Editing a minibinder against the thioesterase THEM4

The target is the acyl-coenzyme A thioesterase THEM4: MRAEQRIELPKIEGHYCFACGTANPIGLNLHFYRVGDLICTEVTLGKYHVGWQNMAHGGIISTLLDEVMSWTIIYTKKVFFVTRKMEVKYIKPVLINVPLTIKGRLMEEVRKPFIAAKAELIDDQGTVRAKSNGRFASLSKEERSLIPEDMKKQFSLLFDRFSSP

The starting design is an 87-residue minibinder: LNLRDHRLMLQALIPQIEDPELKSWGEDFLEIVEDREGGGFFTLEHLEMHFEQMEREYRSTGNPSEKMRQLYRLMRSAVEDERRAQQ

Predicted complex (target, then binder):
Amino acid sequence: MRAEQRIELPKIEGHYCFACGTANPIGLNLHFYRVGDLICTEVTLGKYHVGWQNMAHGGIISTLLDEVMSWTIIYTKKVFFVTRKMEVKYIKPVLINVPLTIKGRLMEEVRKPFIAAKAELIDDQGTVRAKSNGRFASLSKEERSLIPEDMKKQFSLLFDRFSSP
Amino acid sequence: LNLRDHRLMLQALIPQIEDPELKSWGEDFLEIVEDREGGGFFTLEHLEMHFEQMEREYRSTGNPSEKMRQLYRLMRSAVEDERRAQQ
């Protein structure tokens, strides 16, 4: 049996994204890695992420799932896109102060411009606590023309780094 | 015809499609049409992207079903009408 190699993914510096931004002081500052066809992140939530007592807010849970699916698309397709809809199933409570793993995968063959991904949020006991299905759409040429050139350049450099060990 | 007409025709046809894969082709295209009718995110390029894939699938099917022919014609008509409207 051959062990799957964990490959760390780079991020763009200076972004304010709540989920992965390196410059957001109240953000989650998530880091991503690849194992096989999965894109993953790990996080332990704290008191600032609660919704109800010691349980993570549903919005924080959905942010984790959305971000992992988004990074799955970024890594695999290397395109700009928007979220069309996301369906989240909150299976069991997600507790703060518990190491969590979030795993995302691209769904097979969805017709352009649509892209589909799924994610699972798993606790330190291996229990799936929440999952998502996401539907996304790639930007048209006209929509991409509205993105600042410096941002497109930063993403191009990021995409090149995905090929580096 | 305009986007409203195309939406109504798609909404009439899609429920009659029994083949789940063919039905999903129609539902995806209808999503683009409905969004575009409402002034949303999708553009003519998106309609074209989706239709071009359907056209390739249609050409590769040696004996397309009646529902596949009907859906193909509706999608083609919608793209053609939208191209003219953008001119």
């Amino acid at each position: 049996m051959r062990a799957e190699q964990r490959i760390e993914l780079p991020k763009i510096e200076g972004h304010y994204c709540f989920a992965c931004g390196t410059a957001n002081p109240i953000g989650l500052n998530l880091h991503f890695y690849r194992v096989g066809d999965l894109i993953c992140t790990e996080v332990t939530l704290g008191k600032y992420h609660v919704g109800w007592q010691n349980m993570a807010h549903g919005g924080i849970i959905s942010t984790l799932l959305d971000e992992v699916m988004s990074w799955t698309i970024i890594y695999t397709k290397k395109v700009f896109f928007v979220t069309r809809k996301m369906e989240v199933k909150y299976i069991k409570p997600v507790l703060i102060n518990v190491p969590l793993t979030i795993k995302g995968r691209l769904m097979e063959e969805v017709r352009k411009p649509f892209i589909a991904a799924k994610a699972e949020l798993i606790d330190d006991q291996g229990t799936v606590r929440a999952k998502s299905n996401g539907r996304f759409a790639s930007l048209s040429k006209e929509e991409r023309s509205l993105i600042p050139e410096d941002m497109k350049k930063q993403f191009s450099l990021l995409f090149d780094r995905f090929s580096s060990p | 015809l305009n986007l409203r007409d195309h939406r109504l025709m798609l909404q009439a046809l899609i429920p009659q499609i029994e083949d789940p894969e063919l039905k999903s082709w129609g539902e995806d295209f209808l999503e683009i049409v409905e969004d575009r009718e409402g002034g949303g995110f999708f553009t003519l390029e998106h309609l074209e992207m989706h239709f071009e894939q359907m056209e390739r699938e249609y050409r590769s099917t040696g004996n397309p079903s009646e529902k596949m022919r009907q859906l193909y014609r509706l999608m083609r008509s919608a793209v053609e009408d939208e191209r003219r409207a953008q001119q």

The site on the target combines positive charge with nonpolar surface. Its strands present Arg84 and Arg135 alongside Val82, Phe114 and Ala137, a loop carries Arg111, Lys112 and Pro113, and the stretch from Ser138 to Glu143 leads into a helix. The binder meets this surface with its second and third helices and the loop between them. All structures and effects on binding described here are computed predictions, not measurements. Each candidate is made from the working design, the best one so far, and compared with it.

The first candidate, E31W, is expected to be a weaker binder. Glu31, on the binder's second helix, forms salt bridges with the target's Arg84 and Arg135 and lies against Phe114. Tryptophan touches all of these and Lys85 too, but the added surface apparently cannot replace the charge pairing.

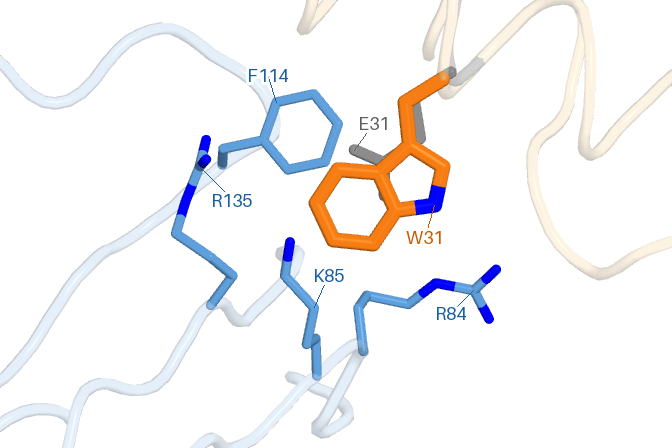
E31W beside target Arg84, Lys85, Phe114 and Arg135, with the old side chain in gray, the new one in orange and target residues in blue. Dashes in these pictures mark polar contacts in a single prediction; only those that persist from model to model count as bonds in the text.

For D35M, the predicted effect is negative. Asp35, a turn further along the same helix, also pairs with the target's Arg84. Methionine has no charge to offer, and the complex can no longer be modelled reliably.

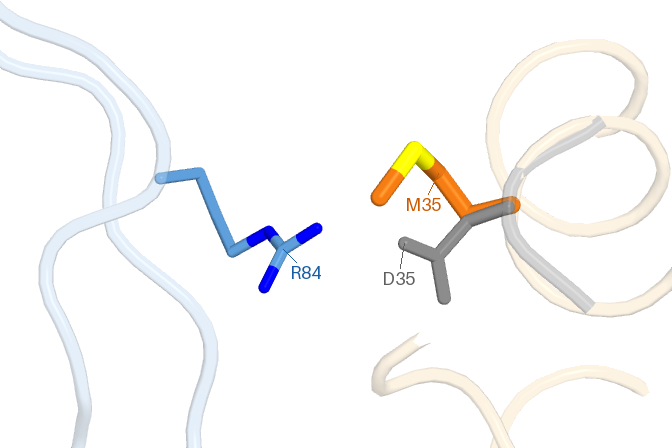
D35M beside target Arg84.

W25E is predicted to be damaging. Trp25, on the binder's second helix, rests against the target's Arg111. Glutamate makes a salt bridge there, but the binder's Ser24 loses its hydrogen bond to that arginine and Asp28 loses its salt bridge to it. The new acid seems to compete with existing partners.

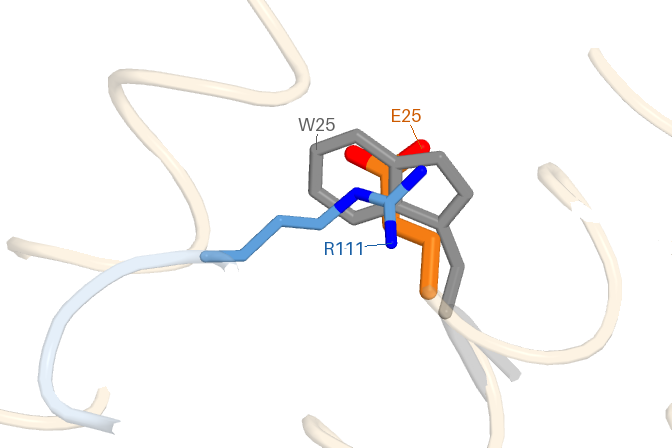
W25E beside target Arg111.

E21D is predicted to be tolerated, with no clear change, and is not kept. Glu21 of the second helix only grazes the target's Arg111, whereas aspartate forms a salt bridge and a hydrogen bond from its backbone. These may add little because the arginine already has partners.

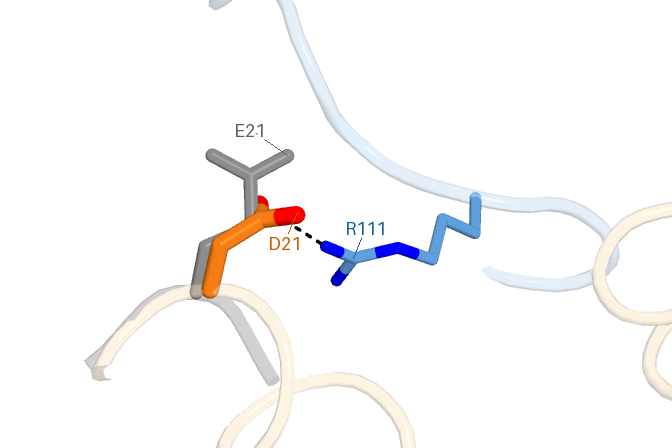
E21D beside target Arg111.

W25D+H46N is expected to be a much weaker binder. It removes the tryptophan beside the target's Arg111 along with third-helix His46, which sits against target Pro113 and Ser140 and hydrogen bonds to the Ser138 backbone. No dependable binding arrangement emerges, and the loss cannot be assigned to either edit alone.

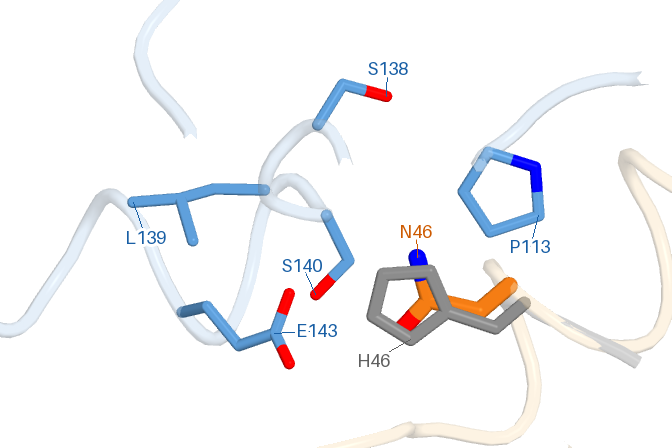
H46N beside target Pro113, Ser138, Leu139, Ser140 and Glu143.

The predicted effect of E31R is strongly negative. A positive side chain replaces the acid that paired with the target's Arg84 and Arg135. Repulsion is the likely cause, although the binder's placement is too uncertain to show new contacts.

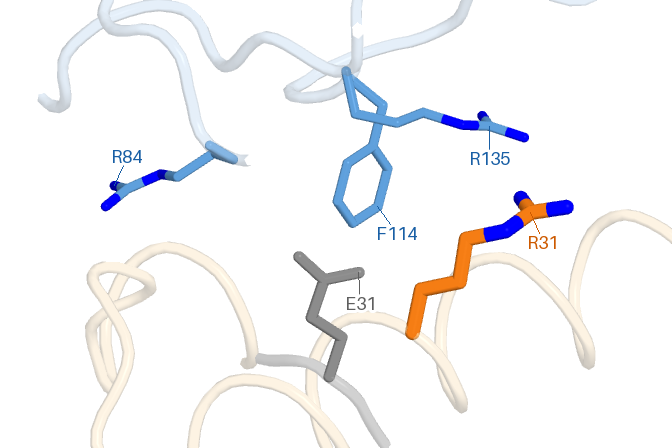
E31R beside target Arg84, Phe114 and Arg135.

H46G+Q53R, both on the third helix, is predicted to be severely damaging. Glycine removes the histidine side chain and tends to loosen helices. Arginine puts positive charge where Gln53 touched the target's Arg111 and hydrogen bonded to the Lys112 backbone. Either could hurt, and the modelled complex is unreliable.

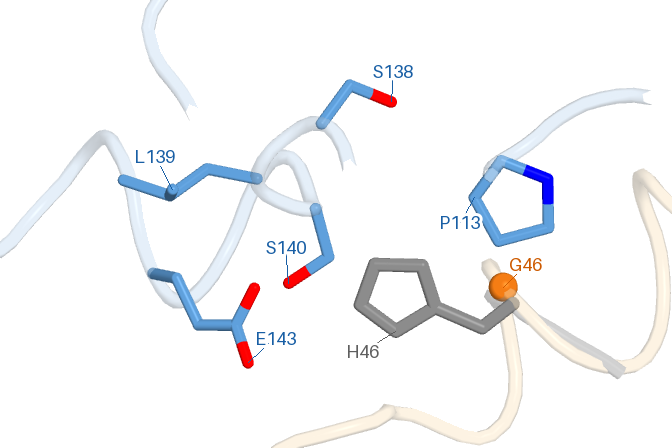
H46G, with the variant laid onto the earlier design's pose, beside target Pro113, Ser138, Leu139, Ser140 and Glu143.

With F42L, the design is expected to be a weaker binder. Phe42 reaches from the binder's loop to the target's Arg84, Pro113, Phe114 and Ala137. Leucine retains only Arg84 and Phe114, suggesting that the broad ring is needed to span this patch.

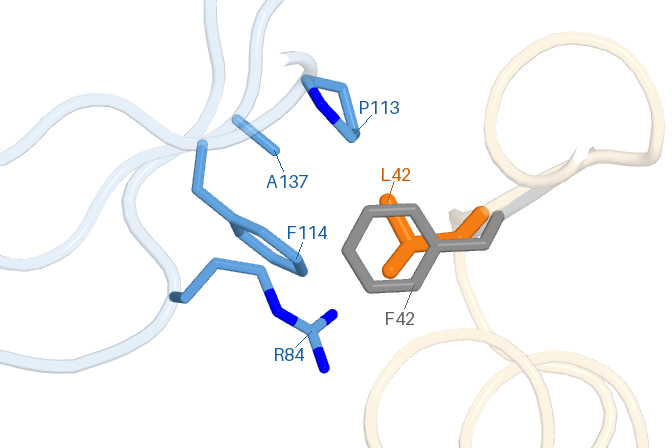
F42L beside target Arg84, Pro113, Phe114 and Ala137.

D35W is predicted to be very damaging. Like methionine, tryptophan gives up the salt bridge to the target's Arg84 and leaves the binder without a trustworthy placement. Its bulk may add to the cost.

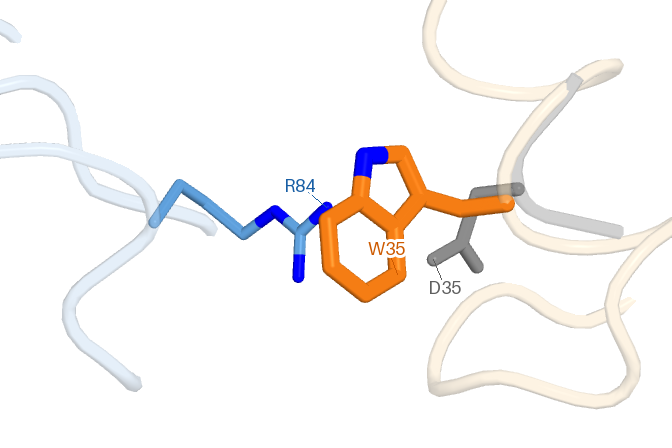
D35W beside target Arg84.

H46Y has a negative predicted effect. Tyrosine keeps the histidine's contacts and adds hydrogen bonds to the target's Glu143 and Ser140 backbone. Elsewhere, however, the binder's Ile32, Glu45 and Gln53 lose packing, and Glu45 comes close to the like-charged target Glu142. The larger ring may gain its bonds by disturbing the surrounding fit.

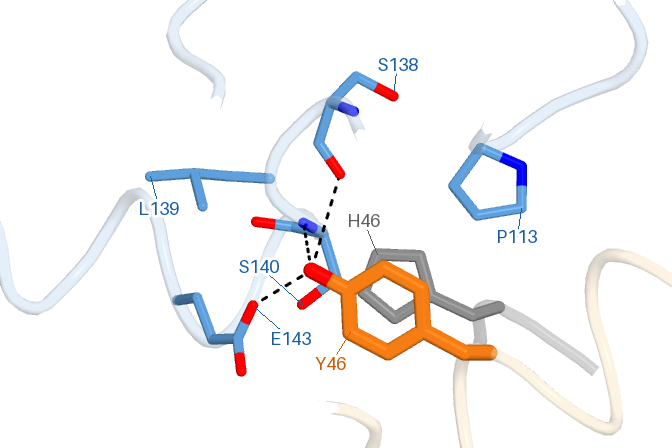
H46Y beside target Pro113, Ser138, Leu139, Ser140 and Glu143.

I32Y is expected to give a far weaker binder. Ile32, on the second helix, nestles against the target's Pro113 and Phe114. A longer side chain with a polar tip may not fit there, though the prediction yields no reliable geometry to check.

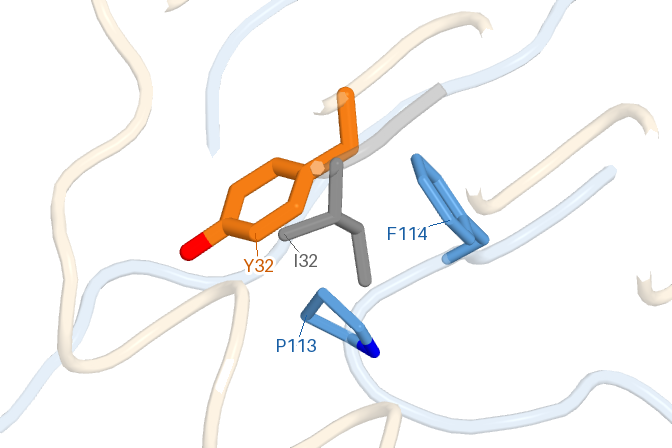
I32Y beside target Pro113 and Phe114.

For E45H, the predicted effect is negative. Glu45, on the third helix, lies along the target's Ser140 and Lys141 and hydrogen bonds to the Lys141 backbone. Histidine touches only Ser140, so losing the hold on Lys141 is a plausible cause.

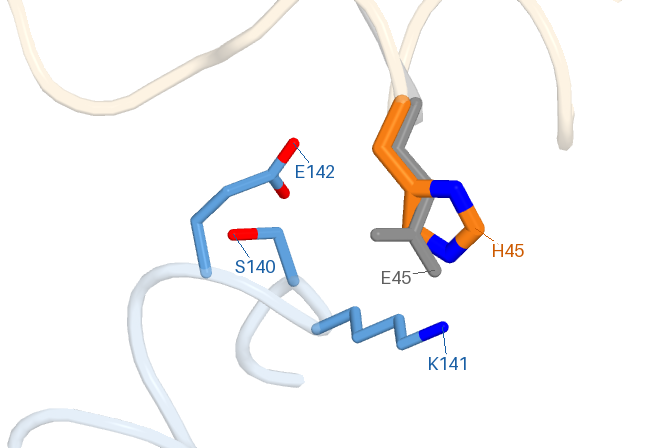
E45H beside target Ser140, Lys141 and Glu142.

R36M+M49I is predicted to be advantageous and becomes the working design. On the third helix, Met49 touched the target's Pro113, while the branched isoleucine leans on Lys112, whose side chain has a long nonpolar stem. Position 36, on the second helix, makes no consistent contact before or after, though removing a positive charge could suit this basic site. Neither edit is tested alone, so neither can take the credit.

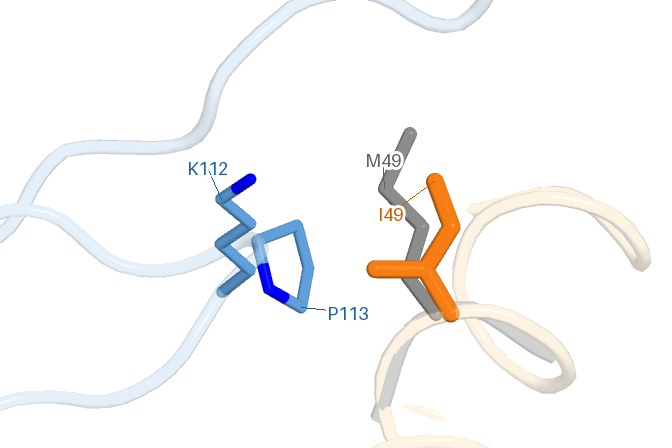
M49I beside target Lys112 and Pro113.

The predicted effect of S60R is neutral, and the edit is dropped. Neither serine nor arginine at this third-helix position engages the target in a lasting way.

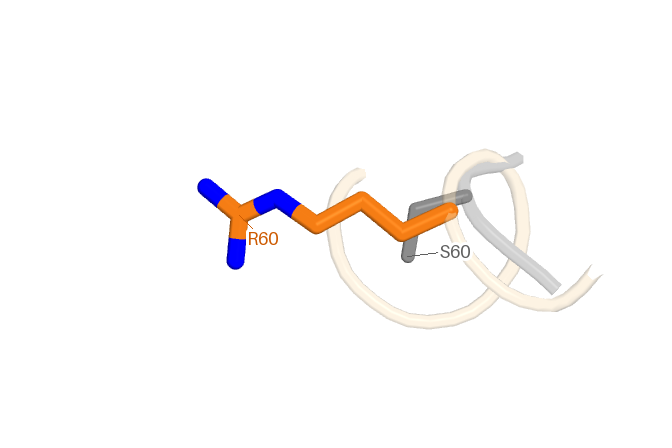
S60R, with no target residue close enough to draw.

D35Y is expected to be a much weaker binder. Tyrosine still touches the target's Arg84 but cannot form the salt bridge, and the binder's His46 loses a hydrogen bond that it makes to the target's Ser140 backbone in the working design. Together with methionine and tryptophan, this suggests that nonpolar contact is no substitute for a small acid here.

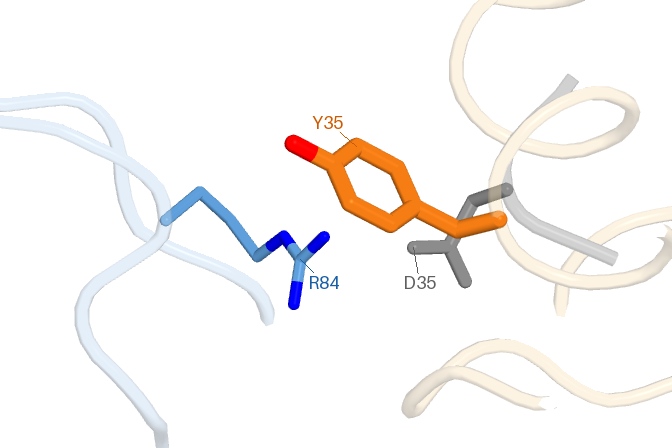
D35Y beside target Arg84.

H50Q has a positive predicted effect and is carried forward. His50, on the third helix, touches the target's Arg111 and hydrogen bonds to the Lys112 backbone. Glutamine keeps only the hydrogen bond, and the bond from binder His46 to the target's Ser140 backbone also goes. The contacts do not explain the gain.

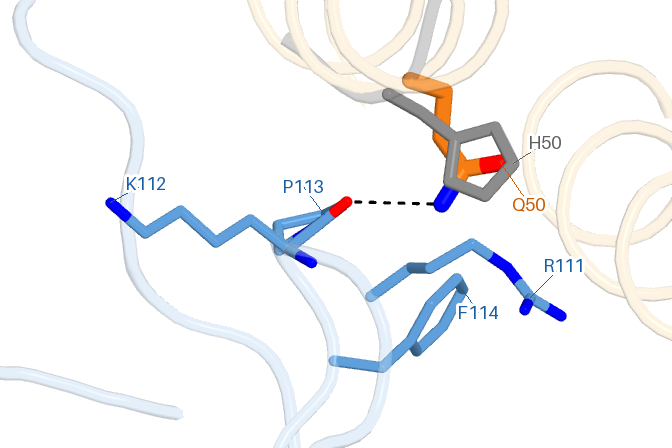
H50Q beside target Arg111, Lys112, Pro113 and Phe114.

L1N is predicted to be tolerated without benefit, so the working design stays as it is. The binder's first residue has no persistent contact with the target in either form.

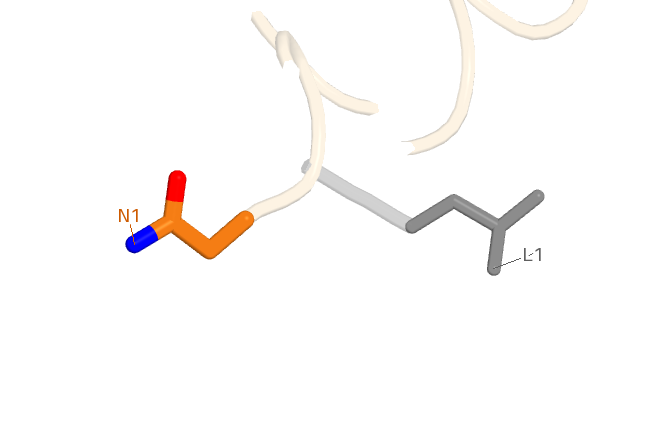
L1N, with the old binder laid onto the new pose and no target residue close enough to draw.

Q50F is expected to be a stronger binder and is kept. Phenylalanine gives up the hydrogen bond to the target's Lys112 backbone and settles against Arg111, Pro113 and Phe114. The binder's His46 regains its bond to the target's Ser140 backbone, while binder Ile32 loses touch with Pro113. Aromatic rings sit well against proline, arginine and other rings, and covering this patch probably outweighs the lost bond.

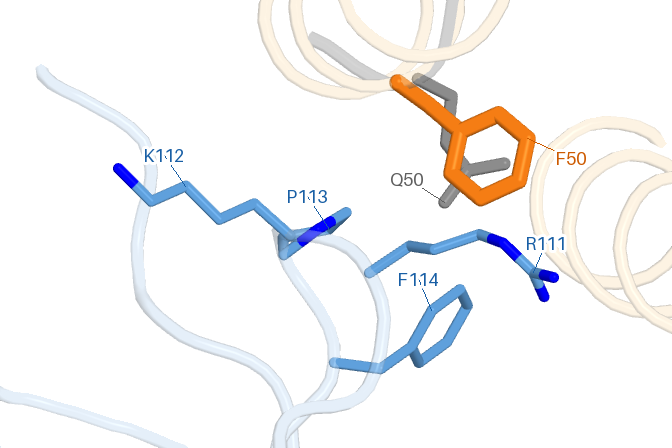
Q50F beside target Arg111, Lys112, Pro113 and Phe114.

The best design overall carries R36M+M49I+H50F relative to the start. It is expected to be a much stronger binder than the starting design, and its interface is modelled with confidence.

Its sequence is: LNLRDHRLMLQALIPQIEDPELKSWGEDFLEIVEDMEGGGFFTLEHLEIFFEQMEREYRSTGNPSEKMRQLYRLMRSAVEDERRAQQ

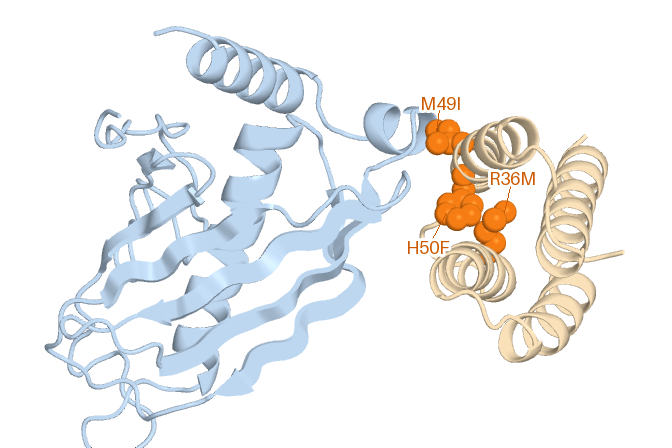
The final complex, with the target in pale blue, the binder in pale orange and side chains that differ from the start as orange spheres.

Against this target, the predictions favor a row of acids on the binder's second helix: Asp28 facing target Arg111 and Arg135, Glu31 facing Arg84 and Arg135, and Asp35 facing Arg84. Every replacement tried at 31 or 35 lowers predicted binding, while the role of Asp28 is inferred from its contacts. The binder's Ser24 and Trp25 complete the setting around target Arg111.

They also favor well-fitted nonpolar side chains over target residues 111 to 114: the binder's compact Ile32, aromatic Phe42 and Phe50, and Ile49, which is supported only together with Met36. The binder's Phe41, never edited, covers target Val82, Ala137 and Leu139. Along target Ser138 to Lys141, the preferred binder residues are His46 and Glu45, which hydrogen bond to the backbone.

The predictions argue against neutral or positive replacements for the binder's paired acids, an acid at 25, tyrosine at 32 or 46, a smaller side chain at 42 and histidine at 45. A new contact is best weighed against the salt bridges and packing that it displaces.